Student: A loop cysteine in the target, a bacterial putative zinc ribbon domain-containing protein, pairs its backbone with that of a nanobody. What surrounds it?

The target sequence is: MHNNTCLACGMPLNDKSDFGMKNEQGSFCKHCITPDQKVKSCEEIFNGGVQFFMTAIPGTEKNFAERIVRKNMNNLPYWKKNKSLCLKGAIATDKEFQEILSKLG

The starting nanobody is: EVQLVESGGGLVQAGGSLRLFCAASGFIPDGYHDAWLRQAPGKRREWVALILYNGKTFYAKSVKDRFTISRDNAKNTVSLQMNSLKPEDTAIYFCAKLALMVLAISVSWGQGTQVTVSS

Modelled complex:
């Protein structure tokens, strides 16, 4: 099992300052855990991701950010295993994903 | 941490071909996408080609049908085959590994390799 990425959000854990906790399933970053060492809810992580993309890539519409975050979270084994209603809805197409990736250059 | 090193650049005549390579070392998480970008003198850096984690490829309009991105996961290399080169393709070419995580964006860059296309 790889311990270098957060199971709940995919964040790299290369720096000790990013680490939150580890359990039998794997590792989680500090942004995905509660103060009492539990994994945040799907809704909390989803909403955090939406706000992150809208801030990090100015001009990103909320509905587009939601589709990106749903695609990302649905592709993580942690959320596939713990199926949640918060991730029901449209996901980004590969073309939409390429469009946002091309803006990072 | 991922480290990227480009190679294969050089001087080539217009109409010629060149193949660039990007070697990755260090820890490479699953789910990264690979890209080539370029920066010509006095211009912004622009994306050239992208290969997604699932293998789907995308190209800038200016290079479509002339350039081909490919990935060899066994060798941890990404390549860019550049055919029918034009003087306007002259630039420093950079490879990149990128991921959009839920709460983070990760981008790693190489140092770049110069491609010069003469008439």
């Amino acid at each position: 099992m790889h311990n270098n990425t957060c199971l709940a959000c995919g964040m790299p854990l290369n720096d000790k300052s990013d680490f939150g906790m580890k359990n039998e399933q794997g590792s989680f970053c500090k942004h995905c855990i509660t103060p009492d060492q539990k994994v945040k809810s799907c809704e909390e992580i989803f909403n955090g991701g939406v706000q992150f993309f809208m801030t990090a890539i100015p001009g990103t519409e909320k509905n587009f950010a939601e589709r990106i975050v749903r695609k990302n979270m649905n592709n993580l084994p942690y959320w596939k295993k713990n199926k949640s209603l918060c991730l029901k809805g449209a996901i980004a197409t590969d073309k939409e994903f390429q469009e946002i990736l091309s803006k990072l250059g | 941490e991922v480290q990227l090193v480009e190679s294969g650049g050089g001087l080539v005549q217009a109409g010629g071909s060149l193949r660039l390579f990007c070697a990755a070392s260090g820890f490479i998480p699953d789910g990264y996408h690979d890209a080539w970008l370029r920066q010509a003198p006095g211009k912004r850096r622009e994306w050239v080609a992208l290969i997604l984690y699932n293998g789907k490829t995308f190209y800038a309009k200016s290079v479509k049908d002339r350039f081909t991105i490919s990935r060899d996961n066994a060798k941890n290399t990404v390549s860019l085959q550049m055919n029918s080169l034009k003087p306007e393709d002259t630039a420093i070419y950079f490879c990149a590994k990128l991921a959009l995580m839920v709460l983070a964006i990760s981008v790693s860059w190489g140092q770049g390799t110069q491609v010069t296309v003469s008439s």

Tutor: All structures and binding effects here come from a prediction model, not from laboratory tests. Numbering runs sequentially along each chain, without an antibody scheme. Your cysteine is target C9, hydrogen-bonded to binder V102 in CDR3. That binder loop also covers target G10, M11 and P12 and a hydrophobic patch around target F52 and F53. CDR2 and the framework lie along the target's last helix, while CDR1 reaches its N-terminus. Each variant is compared with the baseline, the best design so far.

Student: What happens with I105E?

Tutor: Binder I105, in CDR3, rests against target F52, F53, I57 and L104. The variant ranks far lower. The model cannot place it reliably, so there are no new contacts to read. Burying a charged carboxylate among those oily side chains probably costs too much lost hydration.

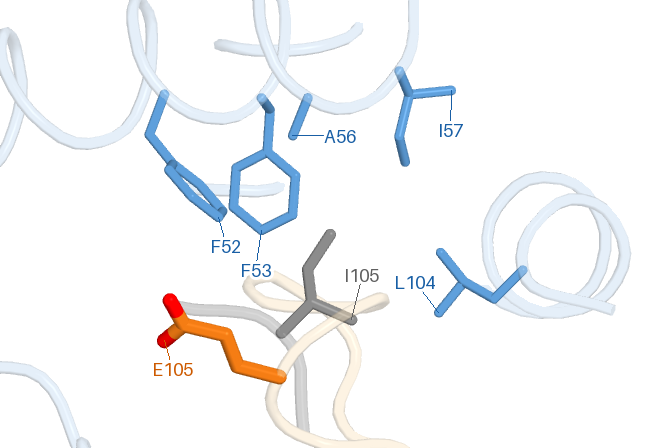
I105E laid onto the earlier design's pose, with the old side chain gray, the new one orange, and target F52, F53, I57 and L104 blue. The close-ups each come from a single predicted structure, whose polar contacts are dashed; the text follows the consensus of the predictions, so the two can differ.

Student: And F27Y, in CDR1?

Tutor: Binder F27 touches target N4, and with tyrosine there the design ranks about the same. Y27 lies against target H2 and N3, while binder L98 picks up target L101 and binder V102 picks up target N72. The target's N-terminal loop may be open enough to accept a hydroxyl without rewarding it. The baseline keeps phenylalanine.

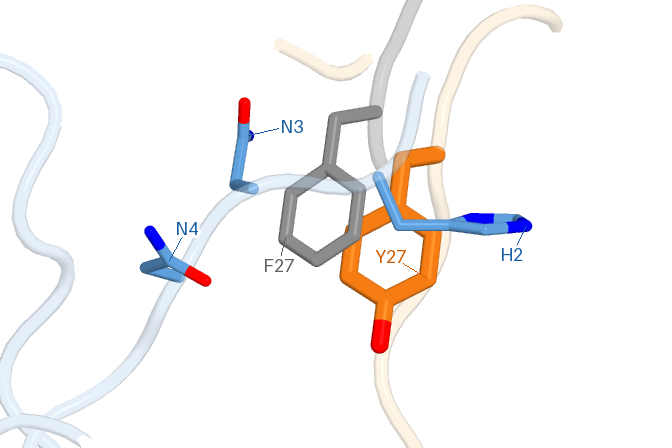
F27Y beside target H2, N3 and N4.

Student: What does V102Y do at the cysteine?

Tutor: Besides its backbone hydrogen bond, binder V102 nestles against target C9 and M73. This change is expected to reduce affinity sharply. No dependable binding arrangement emerges. A likely explanation is that the backbone pairing fixes where the side chain points, leaving a large ring little room to escape crowding.

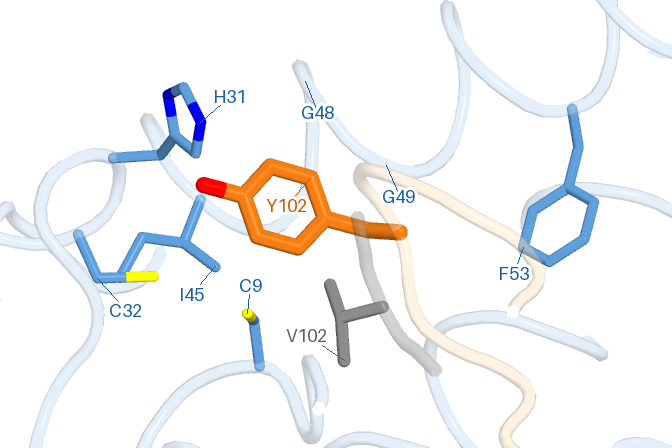
V102Y among target C9, H31, C32, I45 and F53.

Student: How about F27L?

Tutor: This removes the binder ring that meets target N4, and the ranking is essentially unchanged. Leucine touches target M1 instead. Since phenylalanine, tyrosine and leucine fare alike while touching different residues, this looks like a forgiving edge of the interface. The starting design remains the baseline.

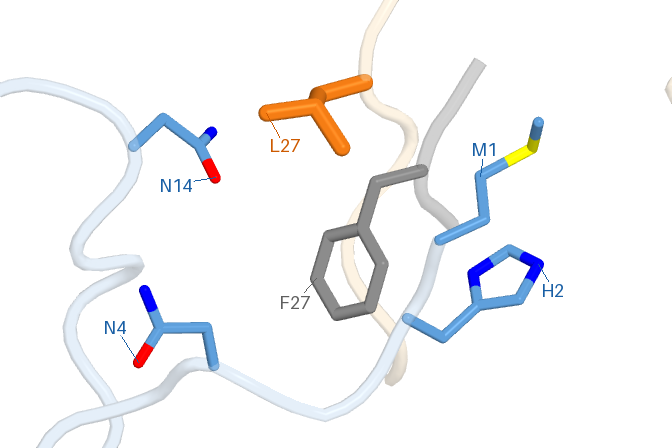
F27L near target M1, H2, N4 and N14.

Student: What comes of I105F?

Tutor: The isoleucine contacting target F52, F53, I57 and L104 becomes aromatic. The variant ranks about level with the baseline and is not carried forward. Binder F105 keeps target F52, I57 and L104 but misses F53, and binder L103 loses target H31. Taken with the glutamate result, this suggests that the patch cares more about hydrophobic character than exact shape.

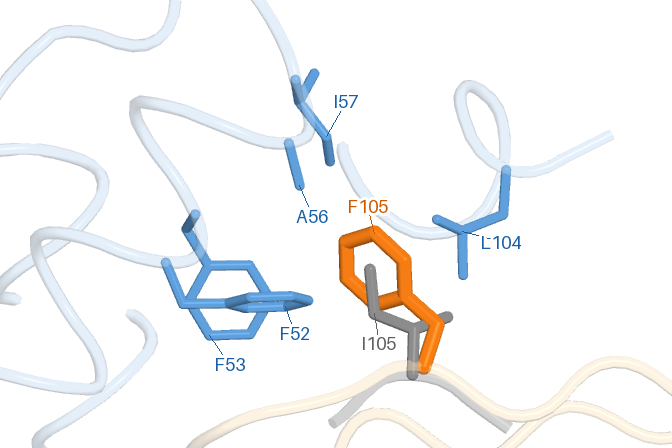
I105F with target F52, F53, A56, I57 and L104.

Student: In CDR2, what about L50R?

Tutor: Binder L50 sits against Q98 and L101 on the target's last helix. The variant ranks higher and becomes the baseline. Arginine keeps those contacts and adds hydrogen bonds to target Q98 and the backbone of target G105. Elsewhere, binder L98 gains target L101, and binder W47 loses target S102. Arginine's long hydrocarbon stem probably does leucine's job, while its charged tip reaches polar partners that leucine cannot use.

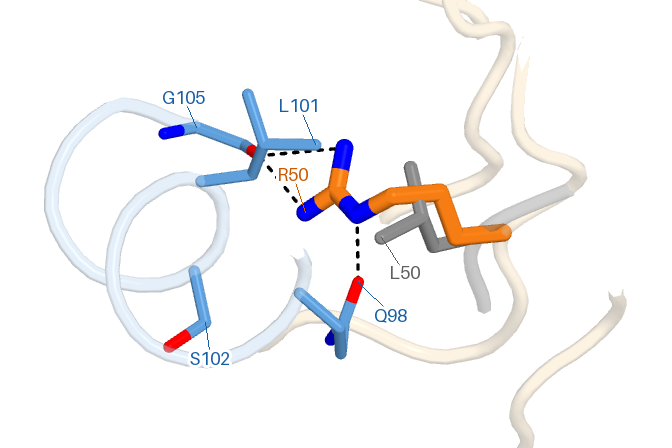
L50R alongside target Q98, L101, S102 and G105.

Student: With R50 in place, how does A104S fare?

Tutor: Binder A104, in CDR3, only grazes target F52. Serine ranks better, so the baseline is now L50R/A104S. It just brushes target M11 and F52, and those contacts do not explain the gain. A small polar side chain might suit a partly exposed spot or favor the loop's shape, but that is conjecture.

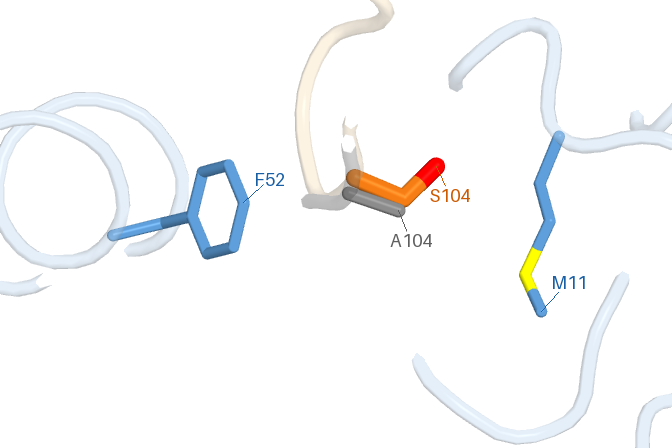
A104S near target M11 and F52.

Student: What is the effect of H33W?

Tutor: In the baseline, binder H33 in CDR1 leans on target L101. Tryptophan ranks far worse, and the prediction settles on no trustworthy complex. Its fused rings may be too bulky for the space against the helix, though the loss of histidine's polar groups could also matter.

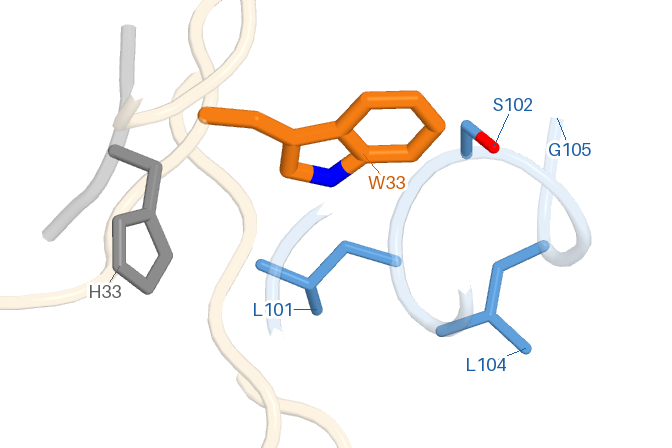
H33W with target L101, S102, L104 and G105.

Student: And F58N?

Tutor: Binder F58, in CDR2, lies across target D94, K95 and Q98. Asparagine is expected to reduce affinity greatly, and the nanobody's placement becomes uncertain. Although those target residues are polar, their carbon atoms offer a surface for a flat ring, which a short amide probably cannot cover.

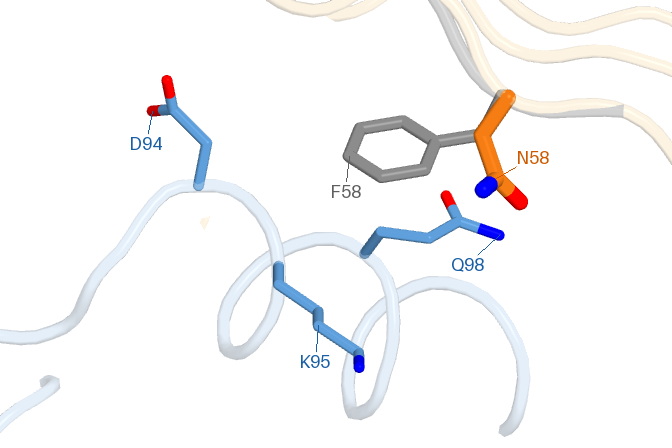
F58N laid onto the earlier design's pose, beside target D94, K95 and Q98.

Student: Where does V102M land?

Tutor: Binder V102 now touches target C9, N72 and M73, with its backbone bonded to C9. Methionine ranks much lower. The backbone bond and the contacts with target C9 and M73 survive, but the side chain extends to target I45 and V69 and gives up N72. Reaching farther need not mean fitting better. Along with tyrosine, this points to a recess sized for a compact side chain.

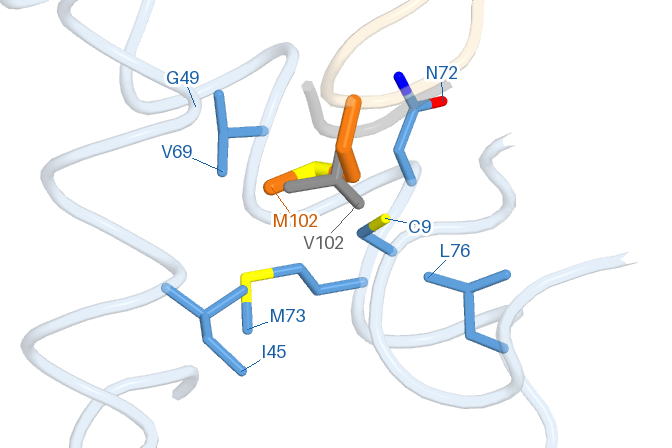
V102M among target C9, I45, V69, N72 and M73.

Student: What about L103T, next door?

Tutor: Binder L103 fits against target C9, H31 and G48. The variant ranks lower. Threonine makes only glancing contact with target G48, G49 and F52. Being shorter and more polar, it likely leaves the surface beside the cysteine poorly covered.

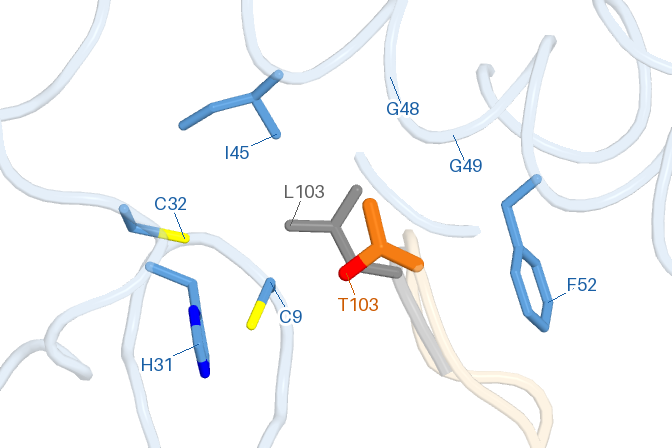
L103T with target C9, H31, G48, G49 and F52.

Student: How does R50V compare?

Tutor: Binder R50 lies along target Q98 and L101 and hydrogen-bonds to target Q98 and G105. With valine, the design ranks far worse, and no bound position can be assigned with confidence. Valine's side chain cannot form those bonds and is shorter even than the original leucine, so it may forfeit packing as well.

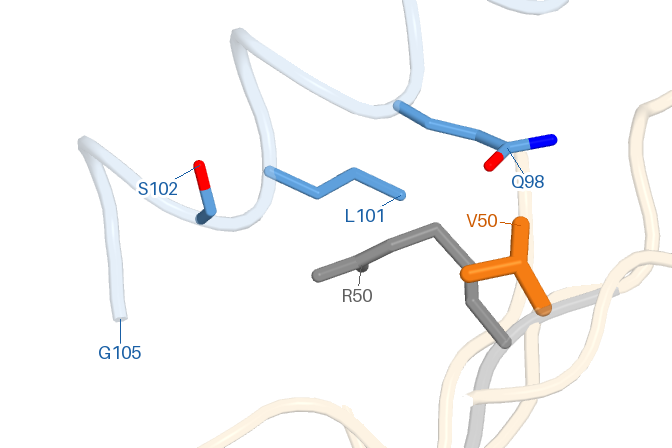
R50V near target Q98, L101, S102 and G105.

Student: What does M101F do?

Tutor: Binder M101, in CDR3, covers target G10, M11 and P12. This variant ranks far higher, making L50R/M101F/A104S the baseline. Phenylalanine touches the same residues, and binder F27 gains target T5, so the contacts alone hardly explain so large an effect. Plausibly, a rigid, flat ring lies better against glycine's exposed backbone and proline's ring, and gives up less freedom on binding than flexible methionine.

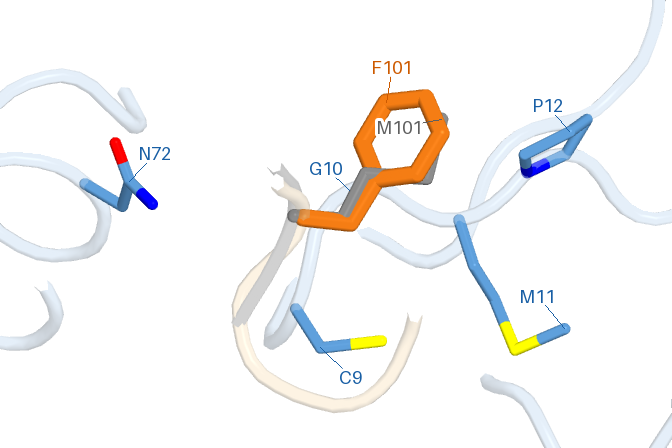
M101F beside target C9, G10, M11 and P12.

Student: And F58T?

Tutor: Here threonine replaces the binder ring spanning target D94, K95 and Q98. It ranks much worse. T58 merely skims target Q98. Binder L52 gains contact with that glutamine, but binder W47 loses it, binder R50 no longer hydrogen-bonds to it, and binder L37 leaves target G105. As with asparagine, a small polar residue seems unable to replace the ring, which may also steady its neighbors.

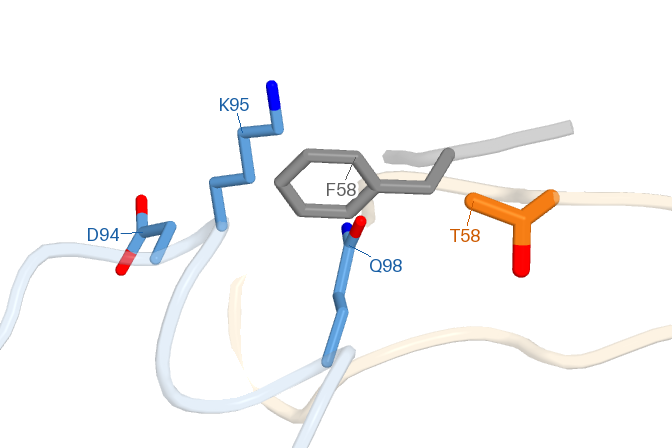
F58T with target D94, K95 and Q98.

Student: What follows from N54D?

Tutor: Binder N54, in CDR2, hydrogen-bonds to target D94. The change is expected to reduce affinity substantially. Aspartate finds no lasting partner on the target. Binder K56 forms a salt bridge with target D94, binder R50 shifts a hydrogen bond from target G105 to S102, and binder W47 loses target Q98. The likely cause is that a hydrogen bond donor has become a negative charge facing another, which the new salt bridge apparently cannot offset.

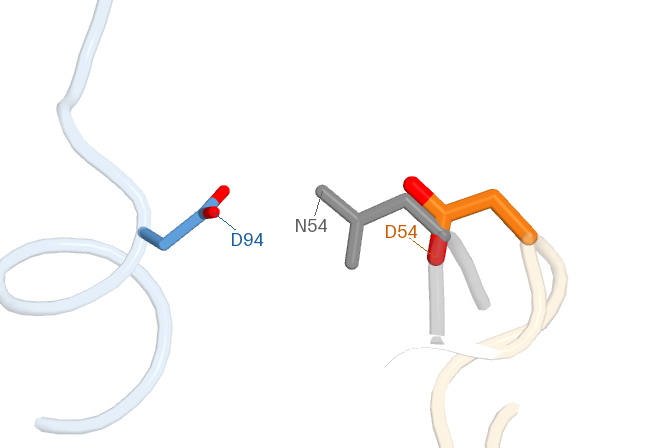
N54D near target D94.

Student: How does S104I turn out?

Tutor: Binder S104 has only faint contact with target M11, F52 and F53. Isoleucine ranks far lower. It settles against target M11, while binder F27 loses target T5. Since alanine and especially serine are preferred, a bulky branched residue may disturb the shape of CDR3, even with hydrophobic target residues nearby.

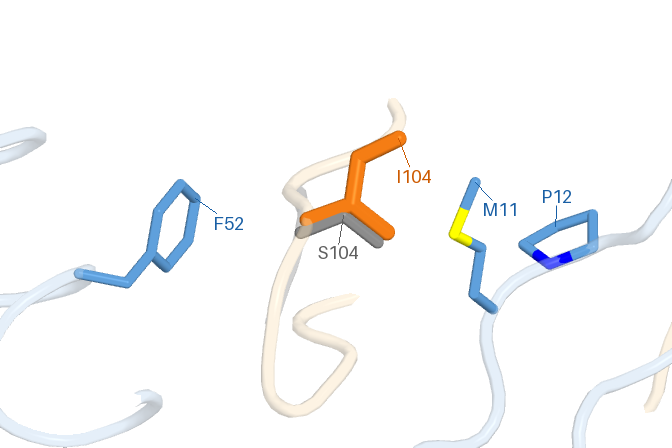
S104I beside target M11, P12 and F52.

Student: What about R50Y?

Tutor: Binder R50 has its packing against target Q98 and L101 and its hydrogen bonds to target Q98 and G105. The tyrosine variant ranks far worse. Its ring meets target Q98, L101 and S102 but makes neither bond. Binder L37 and L98 both lose target G105, although binder V107 gains target L104. Bulk alone seems a poor substitute for arginine's flexible reach and polar tip.

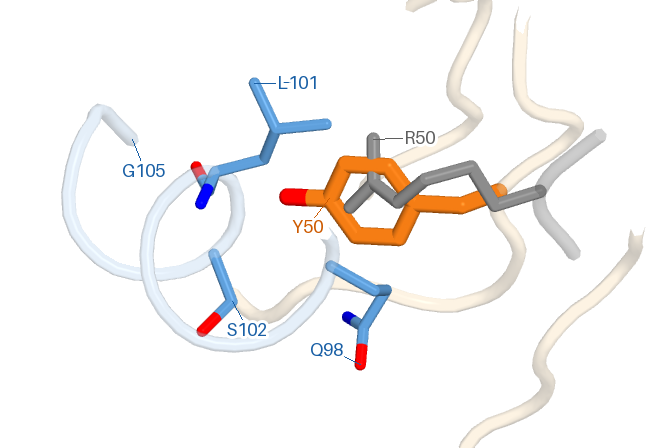
R50Y alongside target Q98, L101, S102 and G105.

Student: And F101I?

Tutor: Binder F101 lies over target G10, M11 and P12. Isoleucine ranks much lower. It touches the same residues, while binder V102 loses target N72 and binder Y53 gains a hydrogen bond to target N75. Methionine, isoleucine and phenylalanine are all hydrophobic and share these partners, so shape probably decides, with a flat face suiting this loop best.

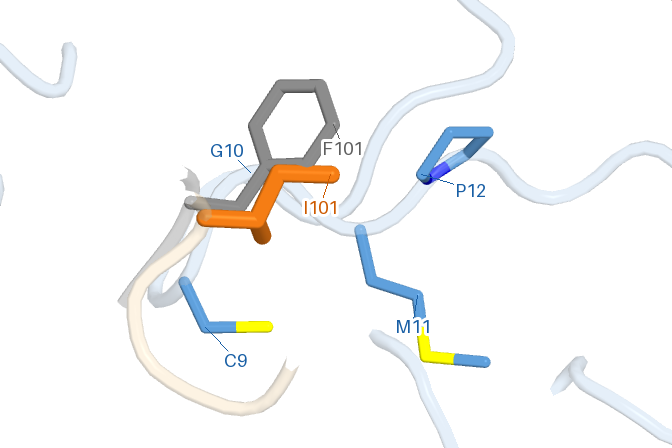
F101I with target C9, G10, M11 and P12.

Student: Which design is best overall?

Tutor: L50R/M101F/A104S, which ranks far higher than the start and has a confidently predicted interface.

Its sequence is: EVQLVESGGGLVQAGGSLRLFCAASGFIPDGYHDAWLRQAPGKRREWVARILYNGKTFYAKSVKDRFTISRDNAKNTVSLQMNSLKPEDTAIYFCAKLALFVLSISVSWGQGTQVTVSS

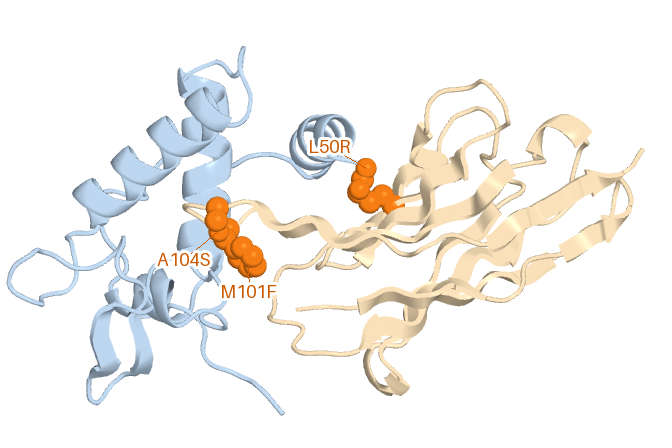
The whole final complex, with the target pale blue, the binder pale orange, and the side chains changed by L50R/M101F/A104S as orange spheres.

Student: So what does this target want from a binder?

Tutor: In CDR3, the predictions favor closely fitted hydrophobic residues. That means an aromatic ring at binder 101 over target G10 to P12, a compact valine at binder 102 paired with the backbone of target C9, and leucine rather than threonine at binder 103. Binder 104 does best small, with serine preferred. Binder 105 accepts isoleucine or phenylalanine against the patch around target F52.

Along the target's last helix, they favor packing combined with polar partners: binder R50 reaching target Q98 and G105, binder F58 covering the helix surface, and neutral binder N54 bonding to target D94. Binder 27 appears tolerant.

They disfavor negative charge at binder 54 or 105, added bulk at 33, 102 or 104, small polar residues at 58, isoleucine at 101, and replacements at 50 that give up arginine's hydrogen bonds.